Student: The target is the transcriptional regulatory protein RcsB, with the sequence: MNTPSAPDNAVSSEPRSPDAVDRPNSRKHLLLSRPPPVIRVAILDDHPVVALGLGAYLDARPGFRVIHQETSARRLLDKLATTPCDIALIDFYLPQEPWDGVNYLRRLRRYHPNLAIITFSAGNRQETQYAAFRAGANGYLAKQWAMLLLPEMIHGVLSKKNPFLSVHEGKIRPVSPRPPHALLTTSEVEVLRHISQGMSVTQIAMRLKRSKKTVSTHKRRAMRKLQLSDDLALALYLREKFAE

The starting minibinder is: MSKTTEEIIEETAEENGIDVEKLKSMSLDEREDYLEEKALEEIKSDESGANPYIALYGLVLELKRERAQ

The predicted pose of the binder on its target:
């Protein structure tokens, strides 16, 4: 970092860079062991009162500074290119943008590999959490929790101890979001539906007039696409998605 | 838990002492305007606490989006 104004040969006076560590530990130790003293936040929501309200809330608290408050996804990208931040809070639904929320998050991640990203939306829909996770978000916060849990979620995401955080039963928890079954072929969905009804591969093969090998192949492919490693994981997934 | 956006709005309002029946008596456009005004009033009060009207406003916007589809 450049000194703002250096007098000629100032004796015993050396400027300190913002990233230098301090006593009683060296400044190097402080930079390595703790989050920055002030967390720089960007906020994107296409409704000004939401962006303003979140910004006012965070700026009133020690340890946060909101440096970008935007209603335009394009404008936020431009501002991040010149003035980076530590974390971005992104509304998942951006209906007036040429990008949907997924494509915007992917662009943010591509241009800012180390940016922490929290996205928020109504409810805890698993499909939305998965889409955000795959696009590069590090946390998901349902809007009803946004004002209560936002500071804790920011700290949790910035700790980098978990790749994805969400809220479960009013508490922030690590989550491994799973892909929705919409990526499955019609045959794969049909096989999984019958499994959810308690049928064995043999029974499904007889009902569908297919070989057991064909049914097993569809099951295996579906499990691979859903990132389900065994029959227990499959059973839990099916209970959540097909139990209705 | 797969709650509807409407259910989340009602629960959020009740948890924050906000009159659910008043909100339900309004159209969605009326709720949006009302909640925006209340959110701005809370922002101007310079309080450091949570502003429940921001959350409710955002949820009403989501509900409007869902019903427009």
């Amino acid at each position: 970092m450049n000194t703002p104004s250096a007098p000629d040969n100032a004796v015993s006076s050396e400027p300190r860079s913002p990233d230098a560590v301090d006593r009683p530990n060296s400044r190097k130790h402080l930079l390595l062991s703790r989050p920055p003293p002030v967390i720089r936040v960007a906020i994107l929501d296409d409704h000004p009162v939401v962006a303003l309200g979140l910004g006012a809330y965070l700026d009133a608290r020690p340890g946060f500074r909101v440096i970008h408050q935007e209603t335009s996804a394009r404008r936020l990208l431009d501002k991040l290119a010149t003035t980076p931040c530590d974390i971005a809070l992104i509304d998942f639904y951006l209906p007036q943008e040429p990008w949907d929320g997924v494509n915007y998050l992917r662009r943010l991640r591509r241009y800012h590999p180390n940016l922490a990203i929290i996205t928020f939306s109504a409810g805890n829909r698993q499909e939305t959490q998965y889409a955000a996770f795959r696009a590069g978000a590090n946390g998901y916060l349902a809007k009803q929790w946004a004002m209560l849990l936002l500071p804790e979620m920011i700290h949790g995401v910035l700790s980098k101890k978990n790749p994805f955080l969400s809220v479960h039963e009013g508490k922030i928890r690590p989550v491994s979001p799973r892909p929705p079954h919409a990526l499955l072929t019609t045959s794969e969905v049909e096989v999984l539906r019958h499994i959810s009804q308690g049928m064995s591969v043999t029974q499904i093969a007889m009902r569908l007039k297919r070989s057991k090998k064909t049914v097993s192949t569809h099951k295996r492919r579906a499990m691979r696409k859903l990132q389900l490693s065994d029959d227990l994981a499959l059973a839990l997934y099916l209970r959540e998605k097909f139990a209705e | 838990m797969s709650k509807t956006t409407e259910e989340i709005i009602e629960e959020t309002a009740e948890e924050n002492g906000i009159d659910v029946e008043k909100l339900k008596s309004m159209s969605l456009d009326e709720r949006e305007d009302y909640l925006e005004e209340k959110a701005l009033e809370e922002i101007k009060s310079d309080e450091s606490g949570a502003n429940p009207y921001i959350a409710l406003y955002g949820l009403v916007l989501e509900l409007k989006r869902e019903r427009a589809q």

Tutor: All structures and shifts in binding discussed here are computed, and none has been checked by measurement.

Student: What happens with the binder changes Ile8Lys and Ser48Gln?

Tutor: Ile8, in helix 1, rests against target Gln144, while Ser48, in helix 4, grazes target Tyr57. The pair is predicted to be deleterious, so the start remains the running best. No reliable bound arrangement emerges to explain why.

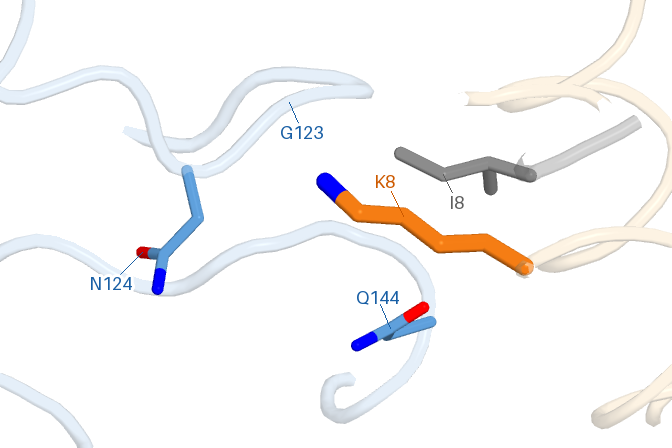
Ile8Lys near target Gly123, Asn124 and Gln144, with the old side chain gray, the new one orange and target residues blue. The close-ups each come from a single predicted structure, whose polar contacts are dashed; the text counts only contacts that most of the models share.

Student: And Asn51Tyr with Leu59Ile?

Tutor: In helix 4, Asn51 brushes target Met147, and Leu59 lies against target Ala122 and Lys143. This variant is also predicted to be deleterious. Its placement is uncertain, and neither change can be blamed individually.

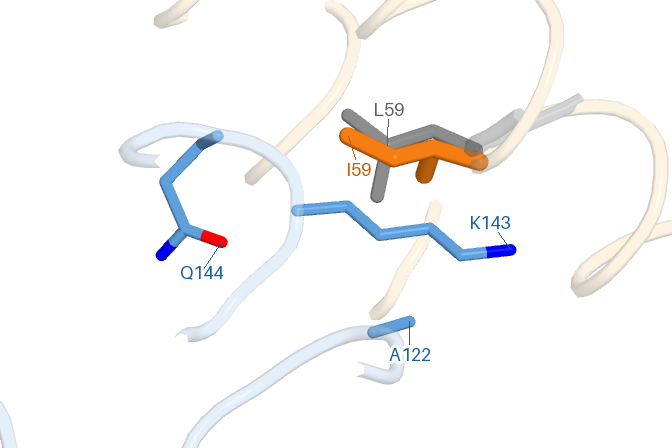
Leu59Ile laid onto the earlier pose, beside target Ala122, Lys143 and Gln144.

Student: What about Ile8Phe?

Tutor: Replacing the isoleucine beside target Gln144 is predicted to be neutral, and is not kept. The ring adds target Gly123 and binder Tyr57 meets target His47, but binder Glu62 loses its salt bridge to target Lys143. These effects may cancel.

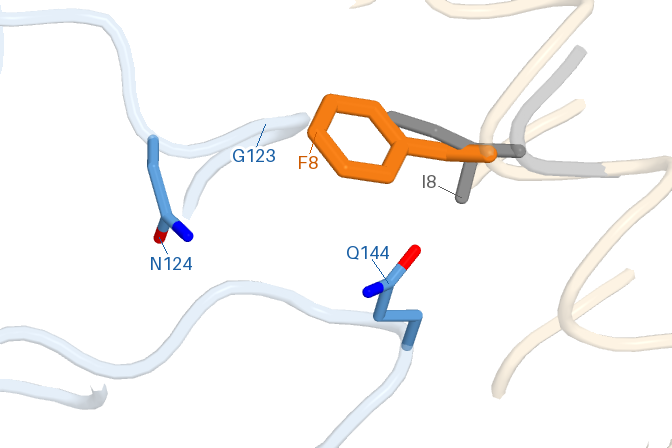
Ile8Phe beside target Gly123, Asn124 and Gln144.

Student: How does Leu40Tyr fare?

Tutor: Leu40, in helix 3, leans on target Val49. The change is predicted to be strongly beneficial and enters the running best. Tyr40 covers target Leu52 as well as Val49, and binder Tyr57 gains target His47. The larger ring probably buries more of this hydrophobic patch.

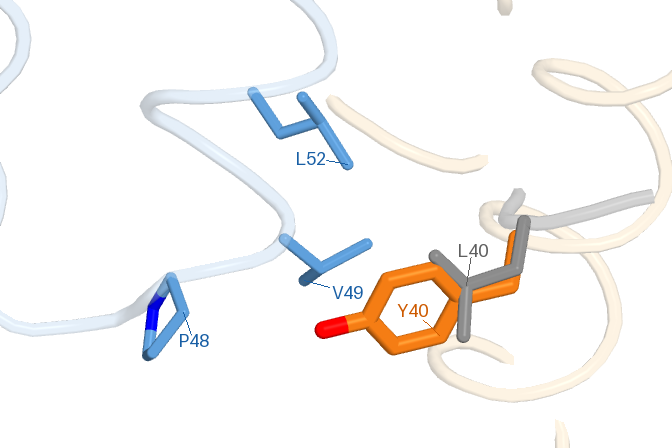
Leu40Tyr beside target Pro48, Val49 and Leu52.

Student: What does Ile8Lys do by itself?

Tutor: Exchanging the isoleucine that meets target Gln144 is predicted to be deleterious. Lysine only skims target Gly123, Asn124 and Gln144, although binder Ala55 now meets Gln144. Since phenylalanine is tolerated, this position seems to prefer a nonpolar side chain.

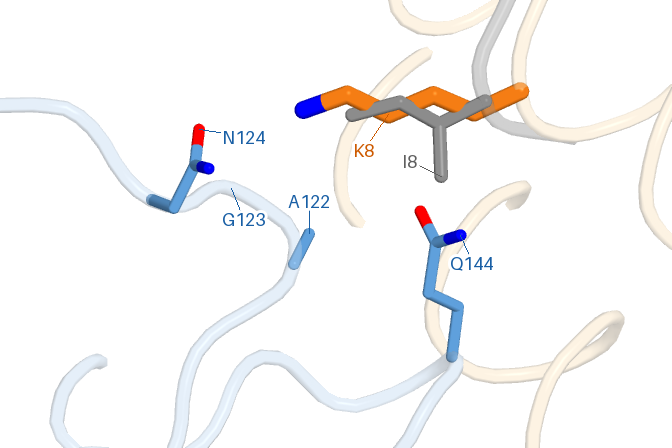
Ile8Lys beside target Ala122, Gly123, Asn124 and Gln144.

Student: And Asn51Phe with Glu62His?

Tutor: Asn51 lightly touches target Met147, and Glu62, further along helix 4, contacts target Ala122. Together the changes are predicted to be strongly deleterious. Without a dependable model of the complex, the cause stays open.

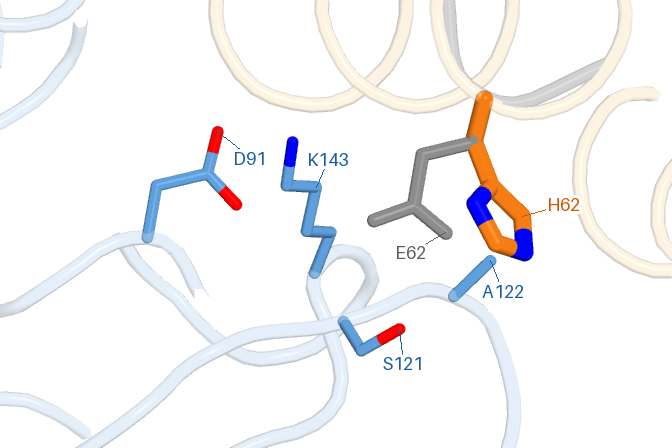
Glu62His laid onto the earlier pose, near target Asp91, Ser121, Ala122 and Lys143.

Student: What about Asn51Met?

Tutor: Asn51 has only its glancing contact with target Met147. Methionine is predicted to be neutral, leaving the running best unchanged. It reaches target Leu54, Tyr57, Ala146 and Met147, and binder Pro52 gains Met147. However, the binder shifts, parting its Ile54 from target Met147 and its Leu59 from target Gln144, which may offset the gains.

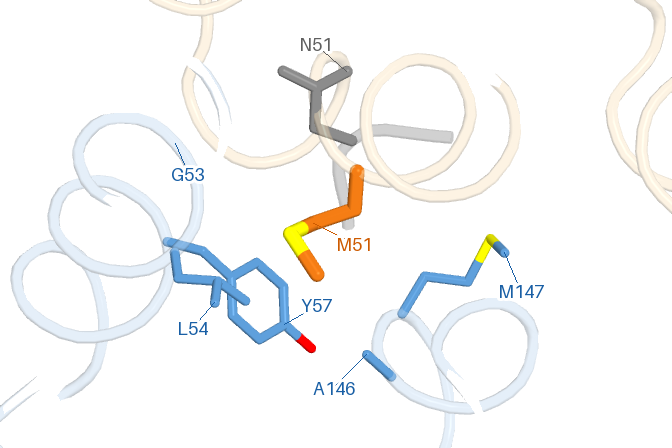
Asn51Met among target Leu54, Tyr57, Ala146 and Met147, with the old binder laid onto the new pose.

Student: And Ser48Ala?

Tutor: Ser48 has no lasting target contact in the running best. The change is predicted to be neutral and is not adopted here. Alanine just brushes target Tyr57 and Ala60, probably too lightly to matter.

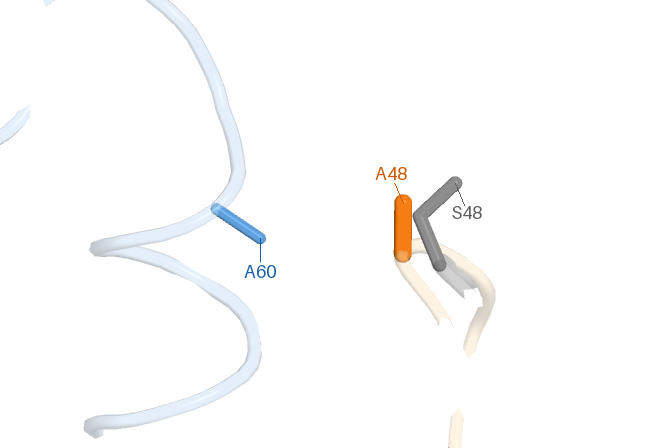
Ser48Ala beside target Ala60.

Student: What does Ala55Leu do?

Tutor: Ala55, in helix 4, sits just within reach of target Lys143. Leucine is predicted to be strongly deleterious. It contacts target Met147, but the binder moves, its Tyr40 losing target Leu52 and its Leu59 losing target Gln144. The extra bulk seems to lever other contacts apart.

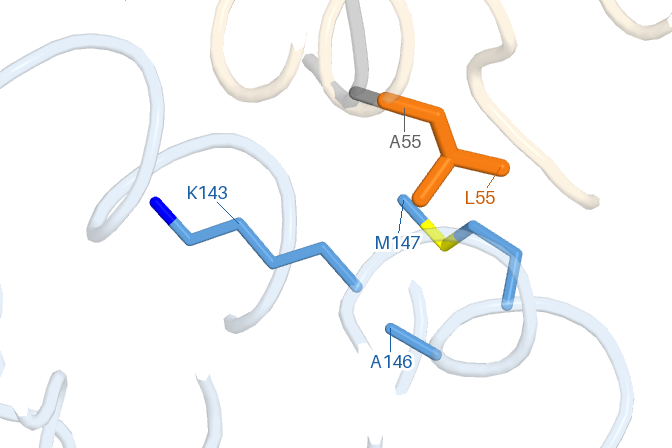
Ala55Leu near target Lys143, Ala146 and Met147.

Student: How about Ala39Ser?

Tutor: Ala39, in helix 3, grazes target Val49. This variant is predicted to be strongly deleterious and has no trustworthy placement. A hydroxyl may be costly to bury beside that valine.

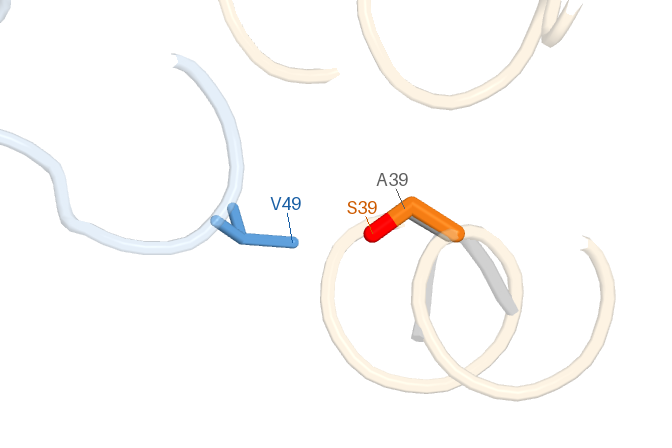
Ala39Ser laid onto the earlier pose, beside target Val49.

Student: And Leu61Arg with Arg65Ala?

Tutor: In helix 4, Leu61 rests on target His47 and Arg65 on target Tyr93. The combination is predicted to be strongly deleterious. Both contacts persist, and Arg61 even adds a hydrogen bond to His47, so the contacts do not explain the result.

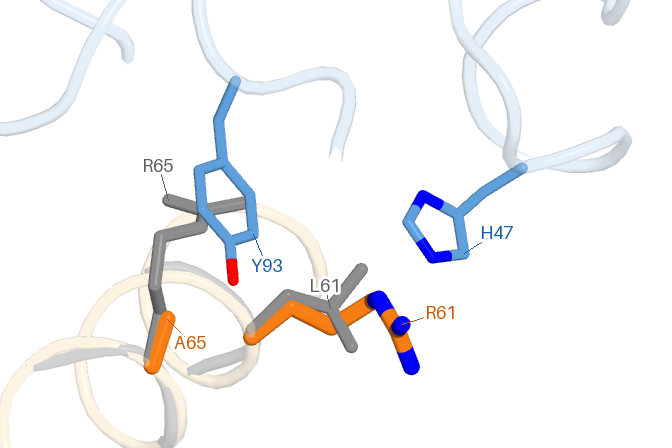
Leu61Arg and Arg65Ala near target His47 and Tyr93, with the old binder laid onto the new pose.

Student: What happens with Ile54Phe?

Tutor: Ile54, in helix 4, nestles among target Val49, Val50, Gly53 and Met147. Phenylalanine is predicted to be strongly deleterious, with no convincing bound arrangement. The rigid ring is probably too large for that space.

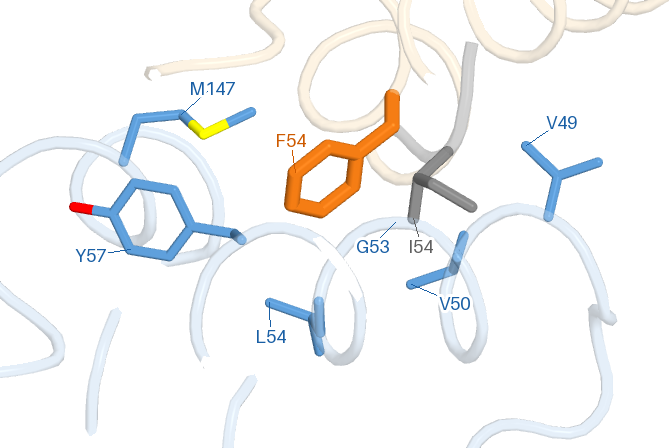
Ile54Phe among target Val49, Val50, Gly53 and Met147.

Student: And Glu47Pro?

Tutor: Glu47, early in helix 4, makes no consistent target contact. Proline is predicted to be beneficial and joins Tyr40 in the running best. Its backbone hydrogen-bonds to that of target Tyr57, and binder Ser48 gains a backbone hydrogen bond to target Arg61. Proline restricts backbone motion and often suits a helix's first turn, so it may hold this stretch in place.

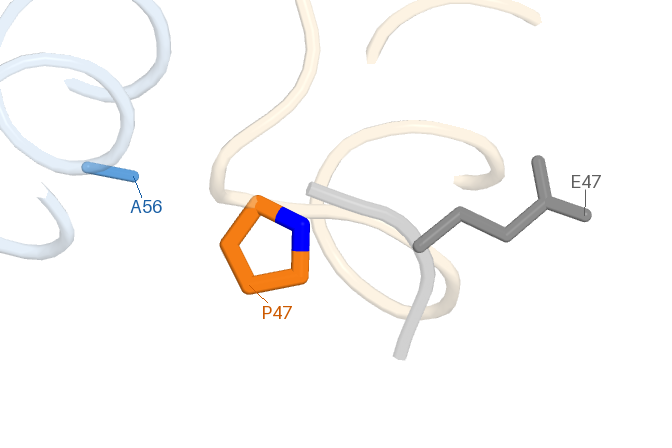
Glu47Pro near target Ala56, with the old binder laid onto the new pose.

Student: What about Pro47Asp with Arg65Tyr?

Tutor: Pro47 has that backbone bond to target Tyr57, and Arg65 lies on target Tyr93. The pair is predicted to be deleterious. Tyr65 adds target Pro95, and hydrogen bonds form from binder Thr5 to target Arg125 and from binder Glu62 to the target's Ala122 backbone. Yet the bonds at binder positions 47 and 48 vanish. That loss may dominate, though neither change is isolated.

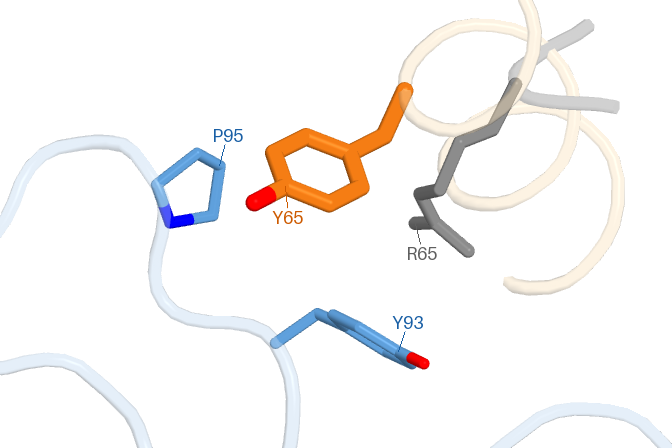
Arg65Tyr beside target Tyr93 and Pro95.

Student: How do Ser48Ala and Asn51Met fare together?

Tutor: Ser48 has its backbone bond to target Arg61, and Asn51 skims target Met147. This variant is predicted to be beneficial and becomes the running best. Ala48 settles on target Tyr57, and Met51 lies among target Leu54, Tyr57, Ala146 and Met147. Binder Tyr40 hydrogen-bonds to the target's Val49 backbone and binder Pro47 meets target Ala56, while binder Ala50 and Ile54 lose target Met147 and Val49, respectively. Each change alone is predicted to be neutral without Pro47, so the benefit may depend on their pairing, the proline, or both.

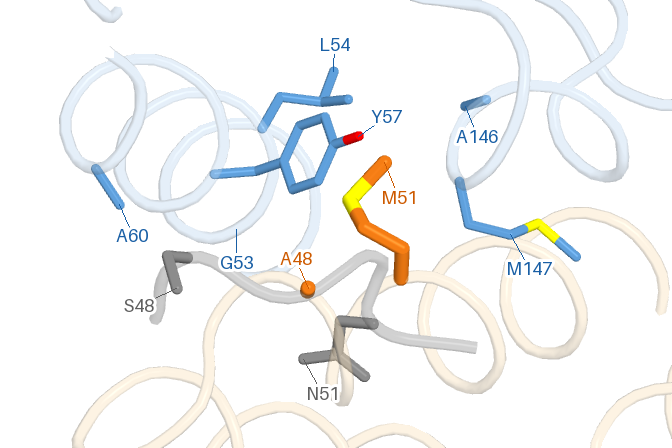
Asn51Met and Ser48Ala near target Leu54, Tyr57, Ala60, Ala146 and Met147.

Student: And Ala39Arg?

Tutor: Ala39 still only brushes target Val49. Arginine is predicted to be strongly deleterious, and the binder cannot be placed reliably. Taken with serine, this suggests that the position needs something both small and nonpolar.

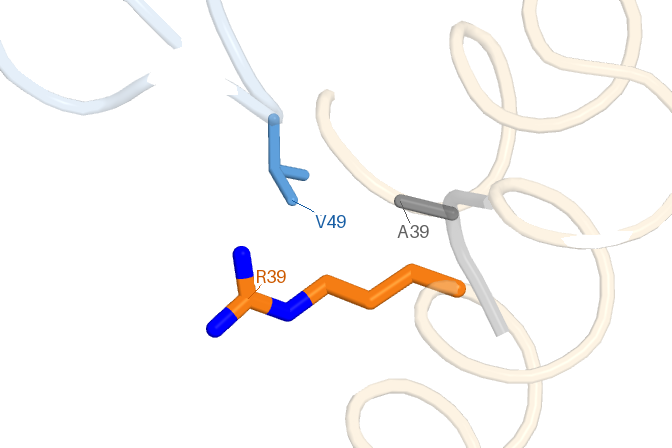
Ala39Arg beside target Val49.

Student: What does Leu59Tyr do?

Tutor: Leu59 rests against target Ala122. The change is predicted to be neutral, so leucine stays. Tyrosine contacts target Ala122, Lys143 and Gln144 and hydrogen-bonds to the Ala122 backbone. Those gains may merely repay the cost of stripping water from its hydroxyl.

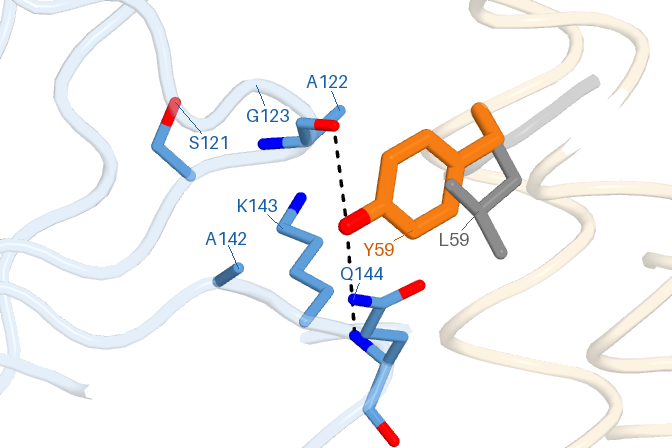
Leu59Tyr near target Ala122, Lys143 and Gln144.

Student: And Glu62Tyr?

Tutor: Glu62 also touches target Ala122. Tyrosine is predicted to be deleterious here. It keeps that contact and adds target Gly123, so the contacts offer no clear reason.

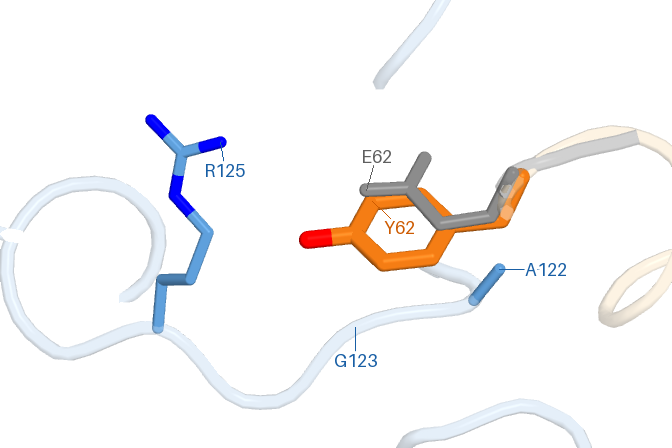
Glu62Tyr near target Ala122, Gly123 and Arg125.

Student: Which variant is best overall?

Tutor: The one carrying Leu40Tyr, Glu47Pro, Ser48Ala and Asn51Met, a set predicted to be strongly beneficial relative to the start. Its sequence is: MSKTTEEIIEETAEENGIDVEKLKSMSLDEREDYLEEKAYEEIKSDPAGAMPYIALYGLVLELKRERAQ

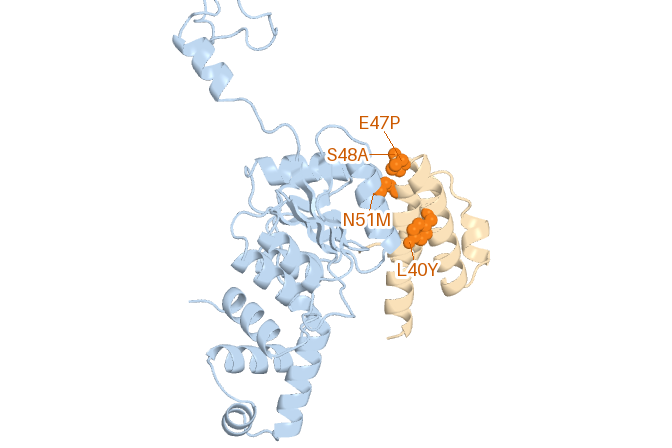
The whole final complex, with the target pale blue, the binder pale orange and side chains that differ from the start as orange spheres.

Student: So what does this target want from a binder?

Tutor: The predictions favor close, largely nonpolar coverage of the target helix bearing Val49 through Tyr57. From binder helix 3, an aromatic Tyr40 spans target Val49 and Leu52, flanked by binder Glu36 and Ile43. From helix 4, a rigid Pro47, a small Ala48 and a flexible, hydrophobic Met51 together gather around target Tyr57, with Met51 also reaching target Met147. Binder Ile54 fits against target Val50 and Gly53.

Around that core, binder Tyr57 and Leu61 cover target His47, and binder Arg65 meets target Tyr93. The models favor a nonpolar residue at binder position 8, accept leucine or tyrosine at 59, and prefer glutamate to tyrosine at 62.

They argue against lysine at 8, polar or large residues at 39, extra bulk at 54 or 55, and Leu61Arg combined with Arg65Ala. Added contacts alone do not ensure better predicted binding, especially when they displace existing ones.